# Remodelling a nanobody interface on a DUF1876 domain protein

## The starting design and how it sits

The target is a DUF1876 domain-containing protein from Saccharopolyspora; the sequence used may be one domain of it. The binder is a nanobody, a single antibody domain that meets its target mainly through three loops, CDR1 to CDR3. Both chains are numbered sequentially as shown, not by an antibody scheme.

Target sequence: MAATKHWTVDVYFDEDIDHTHADARLRAPVAGELHGKGAARRNPQDRSVPEIGDELAAARALFDLARRLLRTAEDEVERMTGHPARLHT

Starting binder sequence: QVKLQESGGGLVQPGGSLRLSCASSVPITGLLVMGWYRQAPGKQRELVAGINAFGITNYADSVKGRFTISRDDAKNTVFLQMNSLTTEDTAVYYCNALAQGSYGTEDYWGQGTQVTVSS

Structure prediction before any mutation:
């Protein structure tokens, strides 16, 4: 019978005058919290397209989180094998 | 913050056995890999044995067949059973935990326990 696992990712936003910042936080049941960060401009100059800073900052934070999670997996493999590892998605 | 405390070191004759223990201040089910390293005088610290959360183990070639790493999740403790000891096994033995940090993995180390194999 297969076991299930549950992980939670929350995205938190903080804005300054020029940028939206996003922090994607992964909480796994057995490990500490891993963070990914992203940012986007709030008011790009000379644009006719509406600013979409929240979506872009969040996307960038989630990509950063995924990259760091892959690095964690590579570090664990290296620790268990004694050899550097590179994992591909 | 993970705190690790080693015990079980001491003086033993060649051919003898020792069992090292490493108690963790946090549930070891929350750690990525735990293991034992050793450092002899004038040498670099080297891996002795490792164990992950699934119980998969790894050993240095020099200790395979003589040393056994194990874990007791209920006691938050990792053990190293060392048999058939030789003078080459004389070192300070350190417990290590690889943990998930905010921006990457982090290592935590115990203070070490001395193992001396001598006639």
């Amino acid at each position: 019978m297969a076991a299930t696992k549950h992980w939670t990712v929350d995205v938190y936003f903080d804005e300054d005058i020029d940028h939206t910042h996003a922090d994607a936080r992964l909480r796994a049941p057995v490990a500490g919290e891993l963070h990914g960060k992203g940012a986007a401009r709030r008011n790009p100059q000379d644009r006719s397209v509406p600013e979409i800073g929240d979506e872009l900052a969040a996307a960038r934070a989630l990509f950063d989180l995924a990259r760091r999670l892959l690095r964690t997996a590579e570090d664990e493999v290296e620790r268990m094998t004694g050899h550097p590892a590179r994992l591909h998605t | 913050q993970v705190k690790l405390q080693e015990s079980g070191g001491g003086l033993v004759q060649p051919g003898g056995s020792l069992r090292l223990s490493c108690a963790s201040s946090v549930p070891i089910t929350g750690l990525l890999v735990m293991g034992w390293y050793r450092q002899a005088p004038g040498k670099q610290r080297e891996l002795v044995a490792g164990i992950n959360a699934f119980g998969i183990t790894n050993y240095a070639d020099s200790v395979k067949g003589r040393f056994t790493i194990s874990r007791d999740d209920a006691k938050n403790t990792v053990f190293l059973q060392m048999n058939s000891l030789t003078t080459e096994d004389t070192a300070v033995y350190y417990c290590n935990a690889l943990a998930q940090g905010s921006y990457g993995t982090e290592d935590y180390w115990g203070q070490g326990t001395q193992v001396t194999v001598s006639s």

All structures and binding outcomes here are computed; no laboratory measurement of affinity supports them.

In the starting model, CDR3 supplies most of the contacts. The binder's Tyr103 lies against the target's His35, Lys37 and Arg68, Ser102 pairs backbone to backbone with His35, and Gln100 and Thr105 reach Thr72. Asp107 forms a salt bridge with Arg79, which Leu98 also touches. CDR1 and CDR2 cover the helical residues Glu76, Arg79 and Met80. Each round applies mutations to the best design so far, the incumbent.

## Round 1: Asn52→Leu and Phe54→Ile

Both mutations fall in CDR2. Asn52 rests on the target's Met80, while Phe54 only grazes Lys5. Swap in Leu52 and Ile54 and the binder ends up much weaker, according to the prediction. The incumbent stays. The model gives no reliable placement for either new side chain, so new contacts cannot be read. One possible reason is that isoleucine lacks the aromatic ring that phenylalanine holds near Lys5.

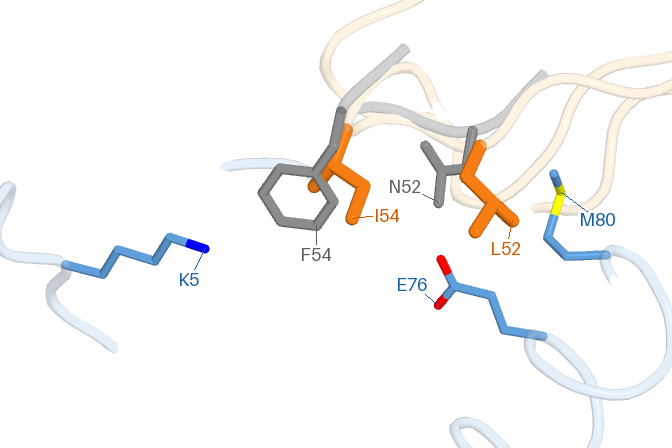
Asn52→Leu and Phe54→Ile laid onto the earlier design's pose, with the old side chains gray, the new ones orange and target residues Lys5, Glu76 and Met80 blue. Throughout, dashed lines are the polar contacts of just the one model drawn; the discussion ignores those that don't recur across predictions.

## Round 2: Asn52→Tyr and Tyr103→Ala

Asn52 again gives up its contact with Met80. In CDR3, Tyr103 lies on His35, Lys37 and Arg68, hydrogen-bonds to Lys37, and makes a further hydrogen bond to Arg68 through its own backbone. It is through Tyr52 and Ala103 that the binder is modified, and its predicted affinity for the target falls steeply. The incumbent stays. Neither new residue is placed with confidence. Alanine is probably too small to replace the broad surface of tyrosine.

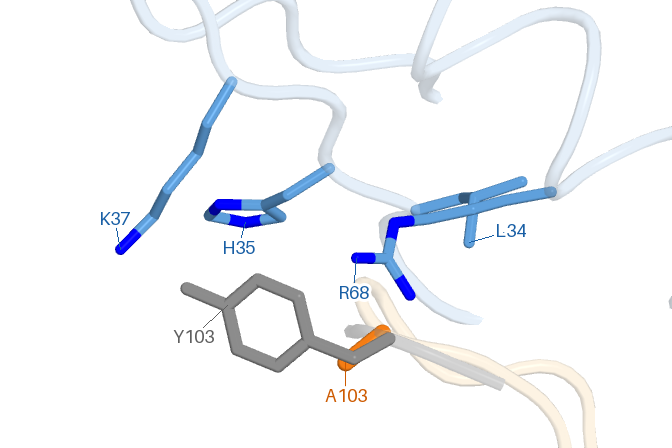
Tyr103→Ala laid onto the earlier design's pose, with target residues Leu34, His35, Lys37 and Arg68.

## Round 3: Leu32→Pro and Tyr103→His

Leu32, in CDR1, sits against the target's Glu76. Tyr103 has the same contacts with His35, Lys37 and Arg68 as before. Against the incumbent, the Pro32 and His103 variant loses heavily on predicted affinity, and it is set aside. Its interface is too uncertain to describe. Proline restricts the backbone, which may disturb CDR1, but the pairing leaves the share of each mutation unknown.

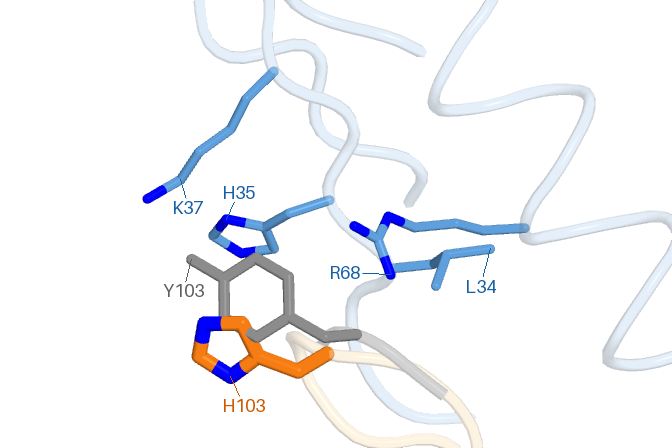
Tyr103→His laid onto the earlier design's pose, with target residues Leu34, His35, Lys37 and Arg68.

## Round 4: Val33→Asp and Gly101→Met

Val33 in CDR1 lies on the target's Arg79 and Met80. Gly101 in CDR3 has only marginal contact with Glu33 and Leu34. Here Asp33 and Met101 together lower predicted binding by a large margin, so the incumbent stands. No dependable new contacts emerge. A charged aspartate is likely a poor substitute for valine beside the nonpolar side chain of Met80.

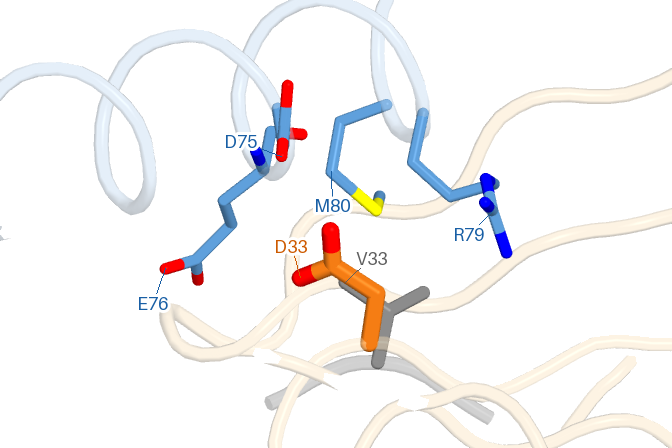
Val33→Asp laid onto the earlier design's pose, with target residues Asp75, Glu76, Arg79 and Met80.

## Round 5: Tyr103→Met and Thr105→Asn

Tyr103 covers His35, Lys37 and Arg68 and hydrogen-bonds as described. Thr105, also in CDR3, touches Thr72 and Asp75 and hydrogen-bonds to Asp75. Engagement of the target by the Met103 and Asn105 variant wanes, the prediction says, though less drastically than in the rounds above. The incumbent remains. The new side chains cannot be located reliably. Methionine is nonpolar, which may suit the polar and charged surroundings of position 103 less well than tyrosine does.

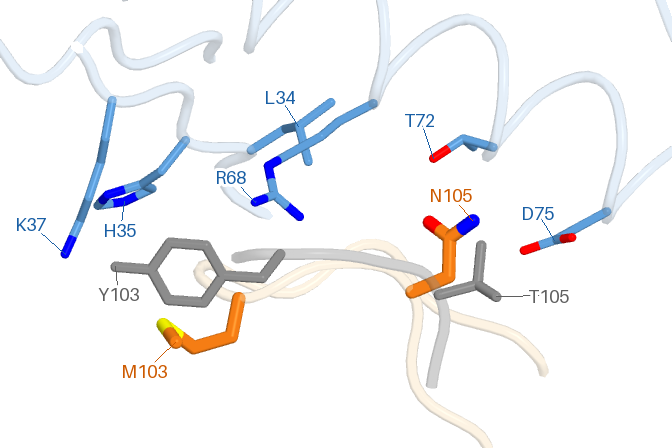
Tyr103→Met and Thr105→Asn laid onto the earlier design's pose, with target residues Leu34, His35, Lys37, Arg68, Thr72 and Asp75.

## Round 6: Gln100→Leu and Tyr103→Arg

Gln100 in CDR3 touches the target's Gly32, Leu34 and Thr72 and hydrogen-bonds to Thr72. Tyr103 is still in its original place on His35, Lys37 and Arg68. Swap in Leu100 and Arg103 and the binder is expected to bind about as well as the incumbent, which is kept. Leu100 retains Leu34 and Thr72 but loses the hydrogen bond, and Arg103 makes only slight contact with Leu34 and Arg68. These thinner contacts do not explain the tie.

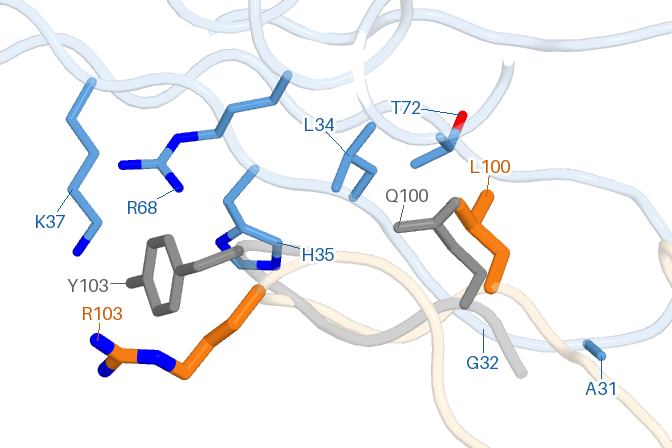
Tyr103→Arg and Gln100→Leu, with target residues Ala31, Gly32, Leu34, His35, Lys37, Arg68 and Thr72.

## Round 7: Leu98→Asn and Gln100→Gly

Leu98 in CDR3 lies against the target's Arg79, and Gln100 spans Gly32, Leu34 and Thr72. It is through Asn98 and Gly100 that the binder is modified, and its modelled affinity drops sharply. Neither mutation is carried forward. The new arrangement is not resolved with any certainty. Glycine has no side chain with which to replace glutamine's contacts, a plausible part of the loss.

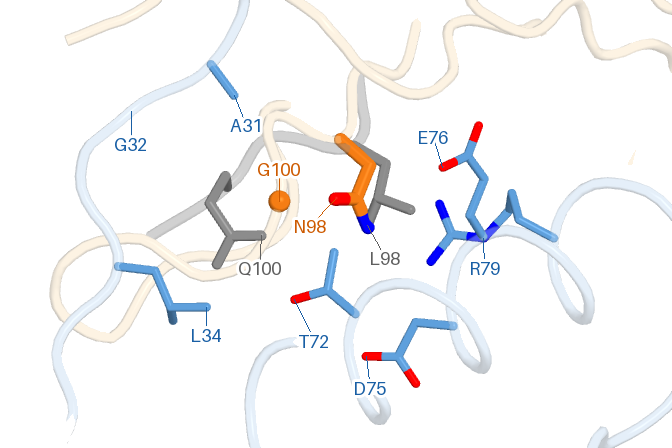
Gln100→Gly and Leu98→Asn laid onto the earlier design's pose, with target residues Ala31, Gly32, Leu34, Thr72, Asp75, Glu76 and Arg79.

## Round 8: Asn52→Asp and Leu98→Asp

This round places an acid in CDR2, where Asn52 meets Met80, and another in CDR3, where Leu98 meets Arg79. Against the incumbent, the double-aspartate variant loses on computed affinity, and by a wide margin. The incumbent stays. The model cannot settle where the two acids go. Asp98 could attract Arg79, but repulsion from the nearby acids Asp75 and Glu76 may outweigh that.

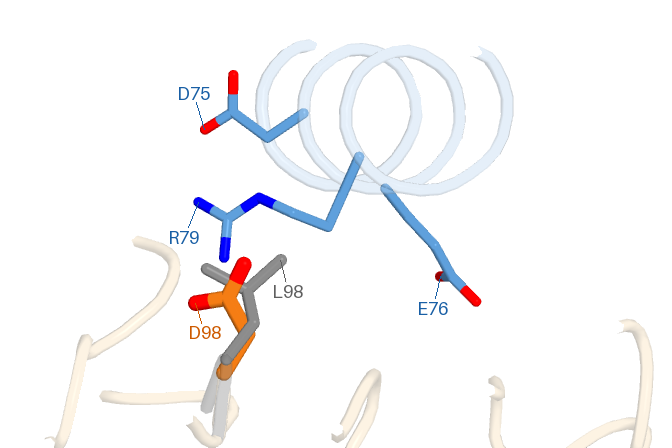
Leu98→Asp laid onto the earlier design's pose, with target residues Asp75, Glu76 and Arg79.

## Round 9: Val33→Thr and Thr105→Asp

Val33 touches Arg79 and Met80; Thr105 touches Thr72 and hydrogen-bonds to Asp75. Here Thr33 and Asp105 lower predicted binding severely, and the incumbent is retained. The new contacts remain undefined. Asp105 would bring a negative charge close to the target's own Asp75, so like-charge repulsion is a reasonable suspect.

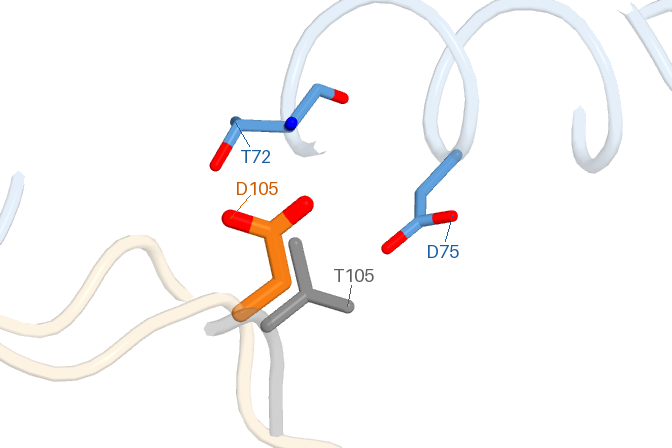
Thr105→Asp laid onto the earlier design's pose, with target residues Thr72 and Asp75.

## Round 10: Leu32→Arg and Phe54→Tyr

Leu32 rests on the target's Glu76, and Phe54 makes only slight contact with Lys5. Engagement of the target by the Arg32 and Tyr54 variant is predicted to intensify, and both mutations enter the new incumbent. Arg32 forms a salt bridge with Glu76 and also reaches Ala31 and Thr72. Tyr54 now lies on Lys5 and Val30. Elsewhere, the framework residue Leu47 gains Thr81 and Gly82, while Asn96 loses its hydrogen bond to Arg79 and Gln100 its bond to Thr72. The opposite charges of Arg32 and Glu76 offer a likely reason, though Tyr54 may contribute too.

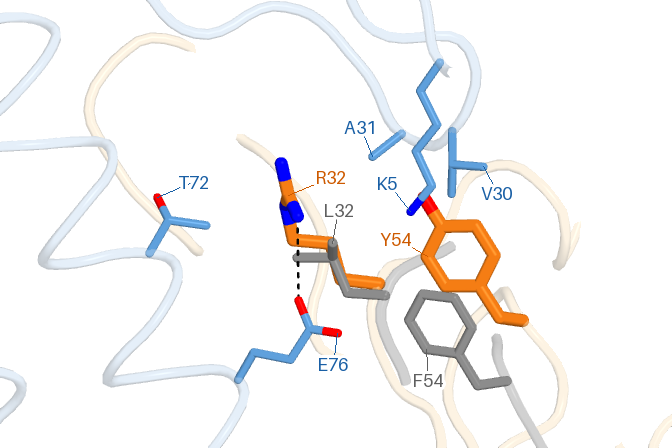
Leu32→Arg and Phe54→Tyr, with target residues Lys5, Val30, Ala31, Thr72 and Glu76.

## Round 11: Asn52→Asp and Ser102→Thr

In the new incumbent, Asn52 has only a faint contact with Met80. Ser102 in CDR3 lies on His35 and pairs with it backbone to backbone. Swap in Asp52 and Thr102 and the binder ends up stronger, by prediction, so both mutations are carried forward. Asp52 still has only its faint contact with Met80, and Thr102 keeps both interactions with His35. The contacts are essentially unchanged and do not explain the gain.

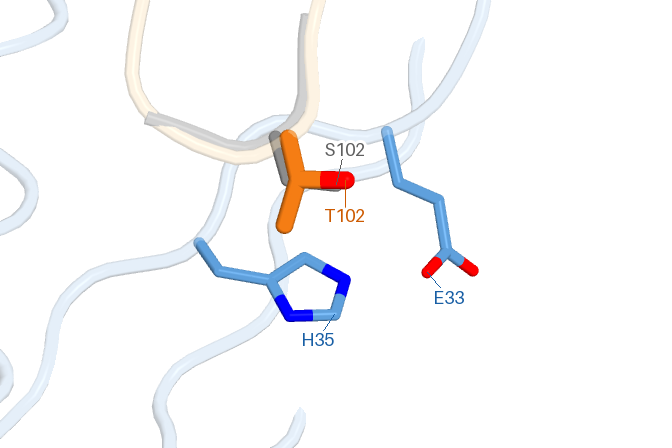
Ser102→Thr, with target residues Glu33 and His35.

## Round 12: Asn58→Gly and Gly101→Arg

Asn58 in CDR2 touches Met80, and its side chain hydrogen-bonds to that residue's backbone. Gly101 sits at the margin near Glu33 and Leu34. It is through Gly58 and Arg101 that the binder is modified, and its affinity for the target is predicted to rise. Both mutations join the incumbent. Gly58 gives up the hydrogen bond and keeps only slight contact with Met80; Arg101 stays marginal. Leu47, however, gains Arg79 and Met80, and Ala53 gains Val30. The smaller residue at 58 may let neighbouring parts of the binder sit closer.

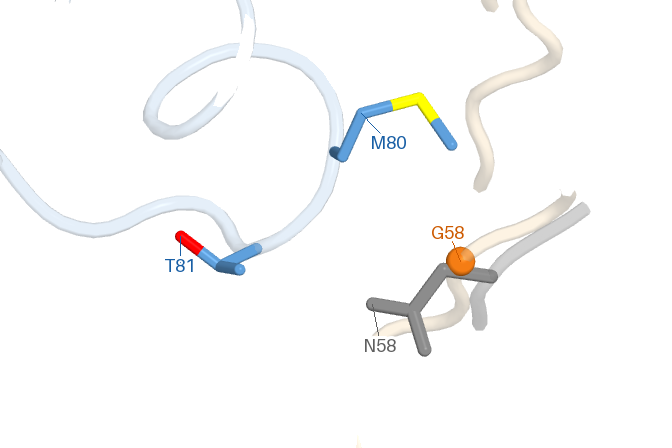
Asn58→Gly, with target residues Met80 and Thr81.

## Round 13: Gly58→Trp and Asp107→Tyr

Gly58 has slight contact with Met80, and Asp107 in CDR3 holds a salt bridge with Arg79. Against the incumbent, the Trp58 and Tyr107 variant loses badly on expected affinity, and it is not kept. The model offers no clear view of the altered interface. Tyrosine carries no negative charge to pair with Arg79, which may account for part of the drop; the bulk of Trp58 may also matter.

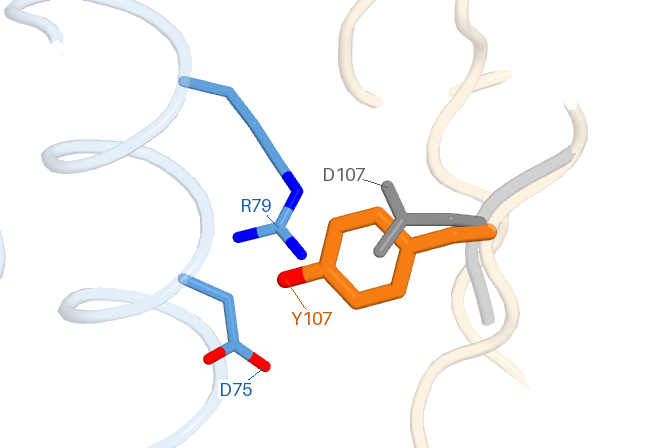
Asp107→Tyr laid onto the earlier design's pose, with target residues Asp75 and Arg79.

## Round 14: Arg32→Gly and Ile56→Leu

Arg32 touches Ala31, Thr72 and Glu76 and holds its salt bridge with Glu76. Ile56 in CDR2 has only slight contact with Met80. Here Gly32 and Leu56 lower modelled binding by a large margin, leaving the incumbent in place. No new contacts can be assigned with confidence. Glycine removes both the charge and the reach of arginine, the more obvious of the two disruptions.

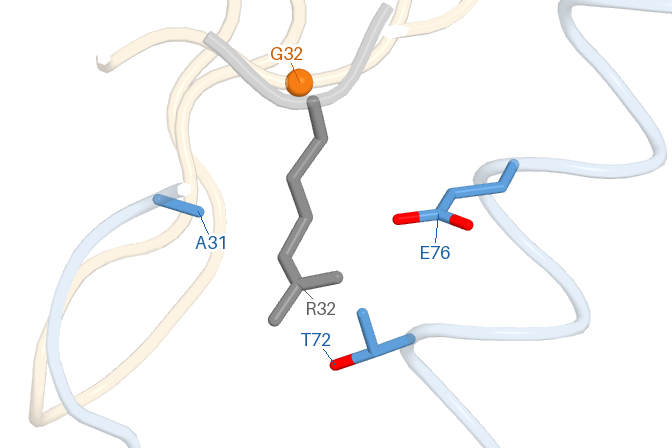
Arg32→Gly laid onto the earlier design's pose, with target residues Ala31, Thr72 and Glu76.

## Round 15: Gly58→Ala and Leu98→Met

Gly58 is still at the margin of Met80, while Leu98 now touches Asp75, Glu76 and Arg79. Engagement of the target by the Ala58 and Met98 variant is expected to wane, a plain loss rather than a severe one. The incumbent stays. Ala58 contacts Met80 more fully, but Met98 loses Arg79, and so does Leu47. The thinner cover over Arg79 is a plausible cause, though it cannot be assigned to one mutation.

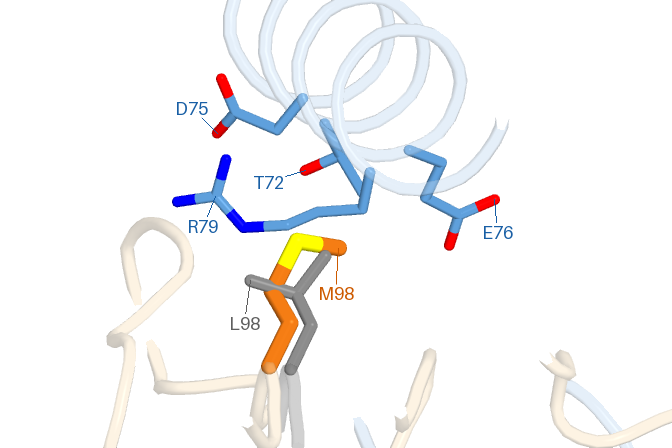
Leu98→Met, with target residues Thr72, Asp75, Glu76 and Arg79.

## Round 16: Tyr54→Phe and Tyr103→Leu

Tyr54 lies on Lys5 and Val30. Tyr103 covers His35, Lys37 and Arg68, with its backbone hydrogen-bonded to Arg68. Swap in Phe54 and Leu103 and the binder ends up far weaker, the prediction indicates, so neither is adopted. Phe54 keeps Lys5 but loses Val30. Leu103 keeps only the backbone hydrogen bond to Arg68. Leucine is smaller than tyrosine and lacks its ring, a likely reason for the lost side-chain contacts.

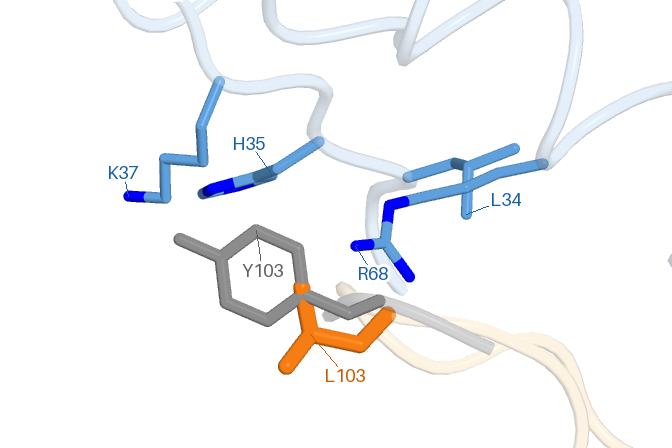
Tyr103→Leu, with target residues Leu34, His35, Lys37 and Arg68.

## The final design

The best design is the incumbent from Round 12. It carries Leu32→Arg, Asn52→Asp, Phe54→Tyr, Asn58→Gly, Gly101→Arg and Ser102→Thr, and is predicted to bind far better than the starting design. Confidence in its modelled interface is moderate.

Final binder sequence: QVKLQESGGGLVQPGGSLRLSCASSVPITGLRVMGWYRQAPGKQRELVAGIDAYGITGYADSVKGRFTISRDDAKNTVFLQMNSLTTEDTAVYYCNALAQRTYGTEDYWGQGTQVTVSS

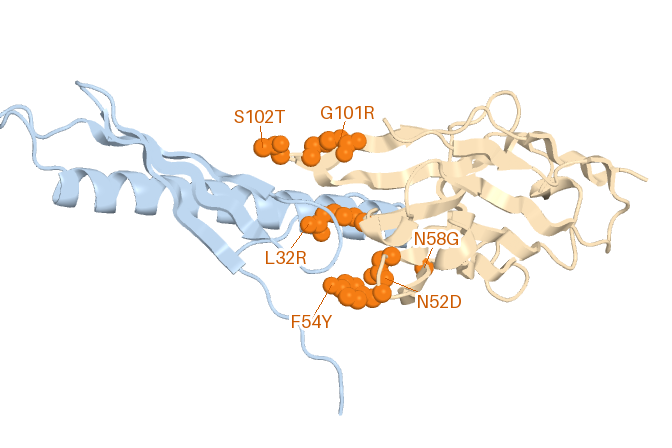
The whole final complex, with the target in pale blue, the binder in pale orange and the side chains that differ from the start as orange spheres.

## What this target wants from a binder

The predictions favor a positive charge at binder position 32, facing the target's Glu76: arginine arrives with a gain, while proline and glycine appear only in losing pairs. They also favor keeping Asp107 opposite Arg79. Acids look risky at positions 98 and 105, close to the target's Asp75.

Position 103 suits a large side chain that is both aromatic and polar, lying over His35, Lys37 and Arg68. Alanine, histidine, methionine and leucine all occur in weaker variants. Arginine, paired with Leu100, draws level, so tyrosine is favored but not strictly required. Tyrosine also serves well at 54, beside Lys5 and Val30.

Leucine at 98 and valine at 33 are best left alone, since every replacement tried there accompanies a loss. The same holds for Thr105. Position 100 needs a side chain: leucine is tolerated in a tied pair, whereas glycine appears in a losing one. At 102, serine and threonine both preserve the backbone pairing with His35.

Near Met80, glycine at 58 is part of a gain, and alanine and tryptophan are parts of losses. Aspartate at 52 occurs in one loss and one gain, so its own effect is open. Because every round changes two residues, these preferences are inferences about pairs, not isolated effects.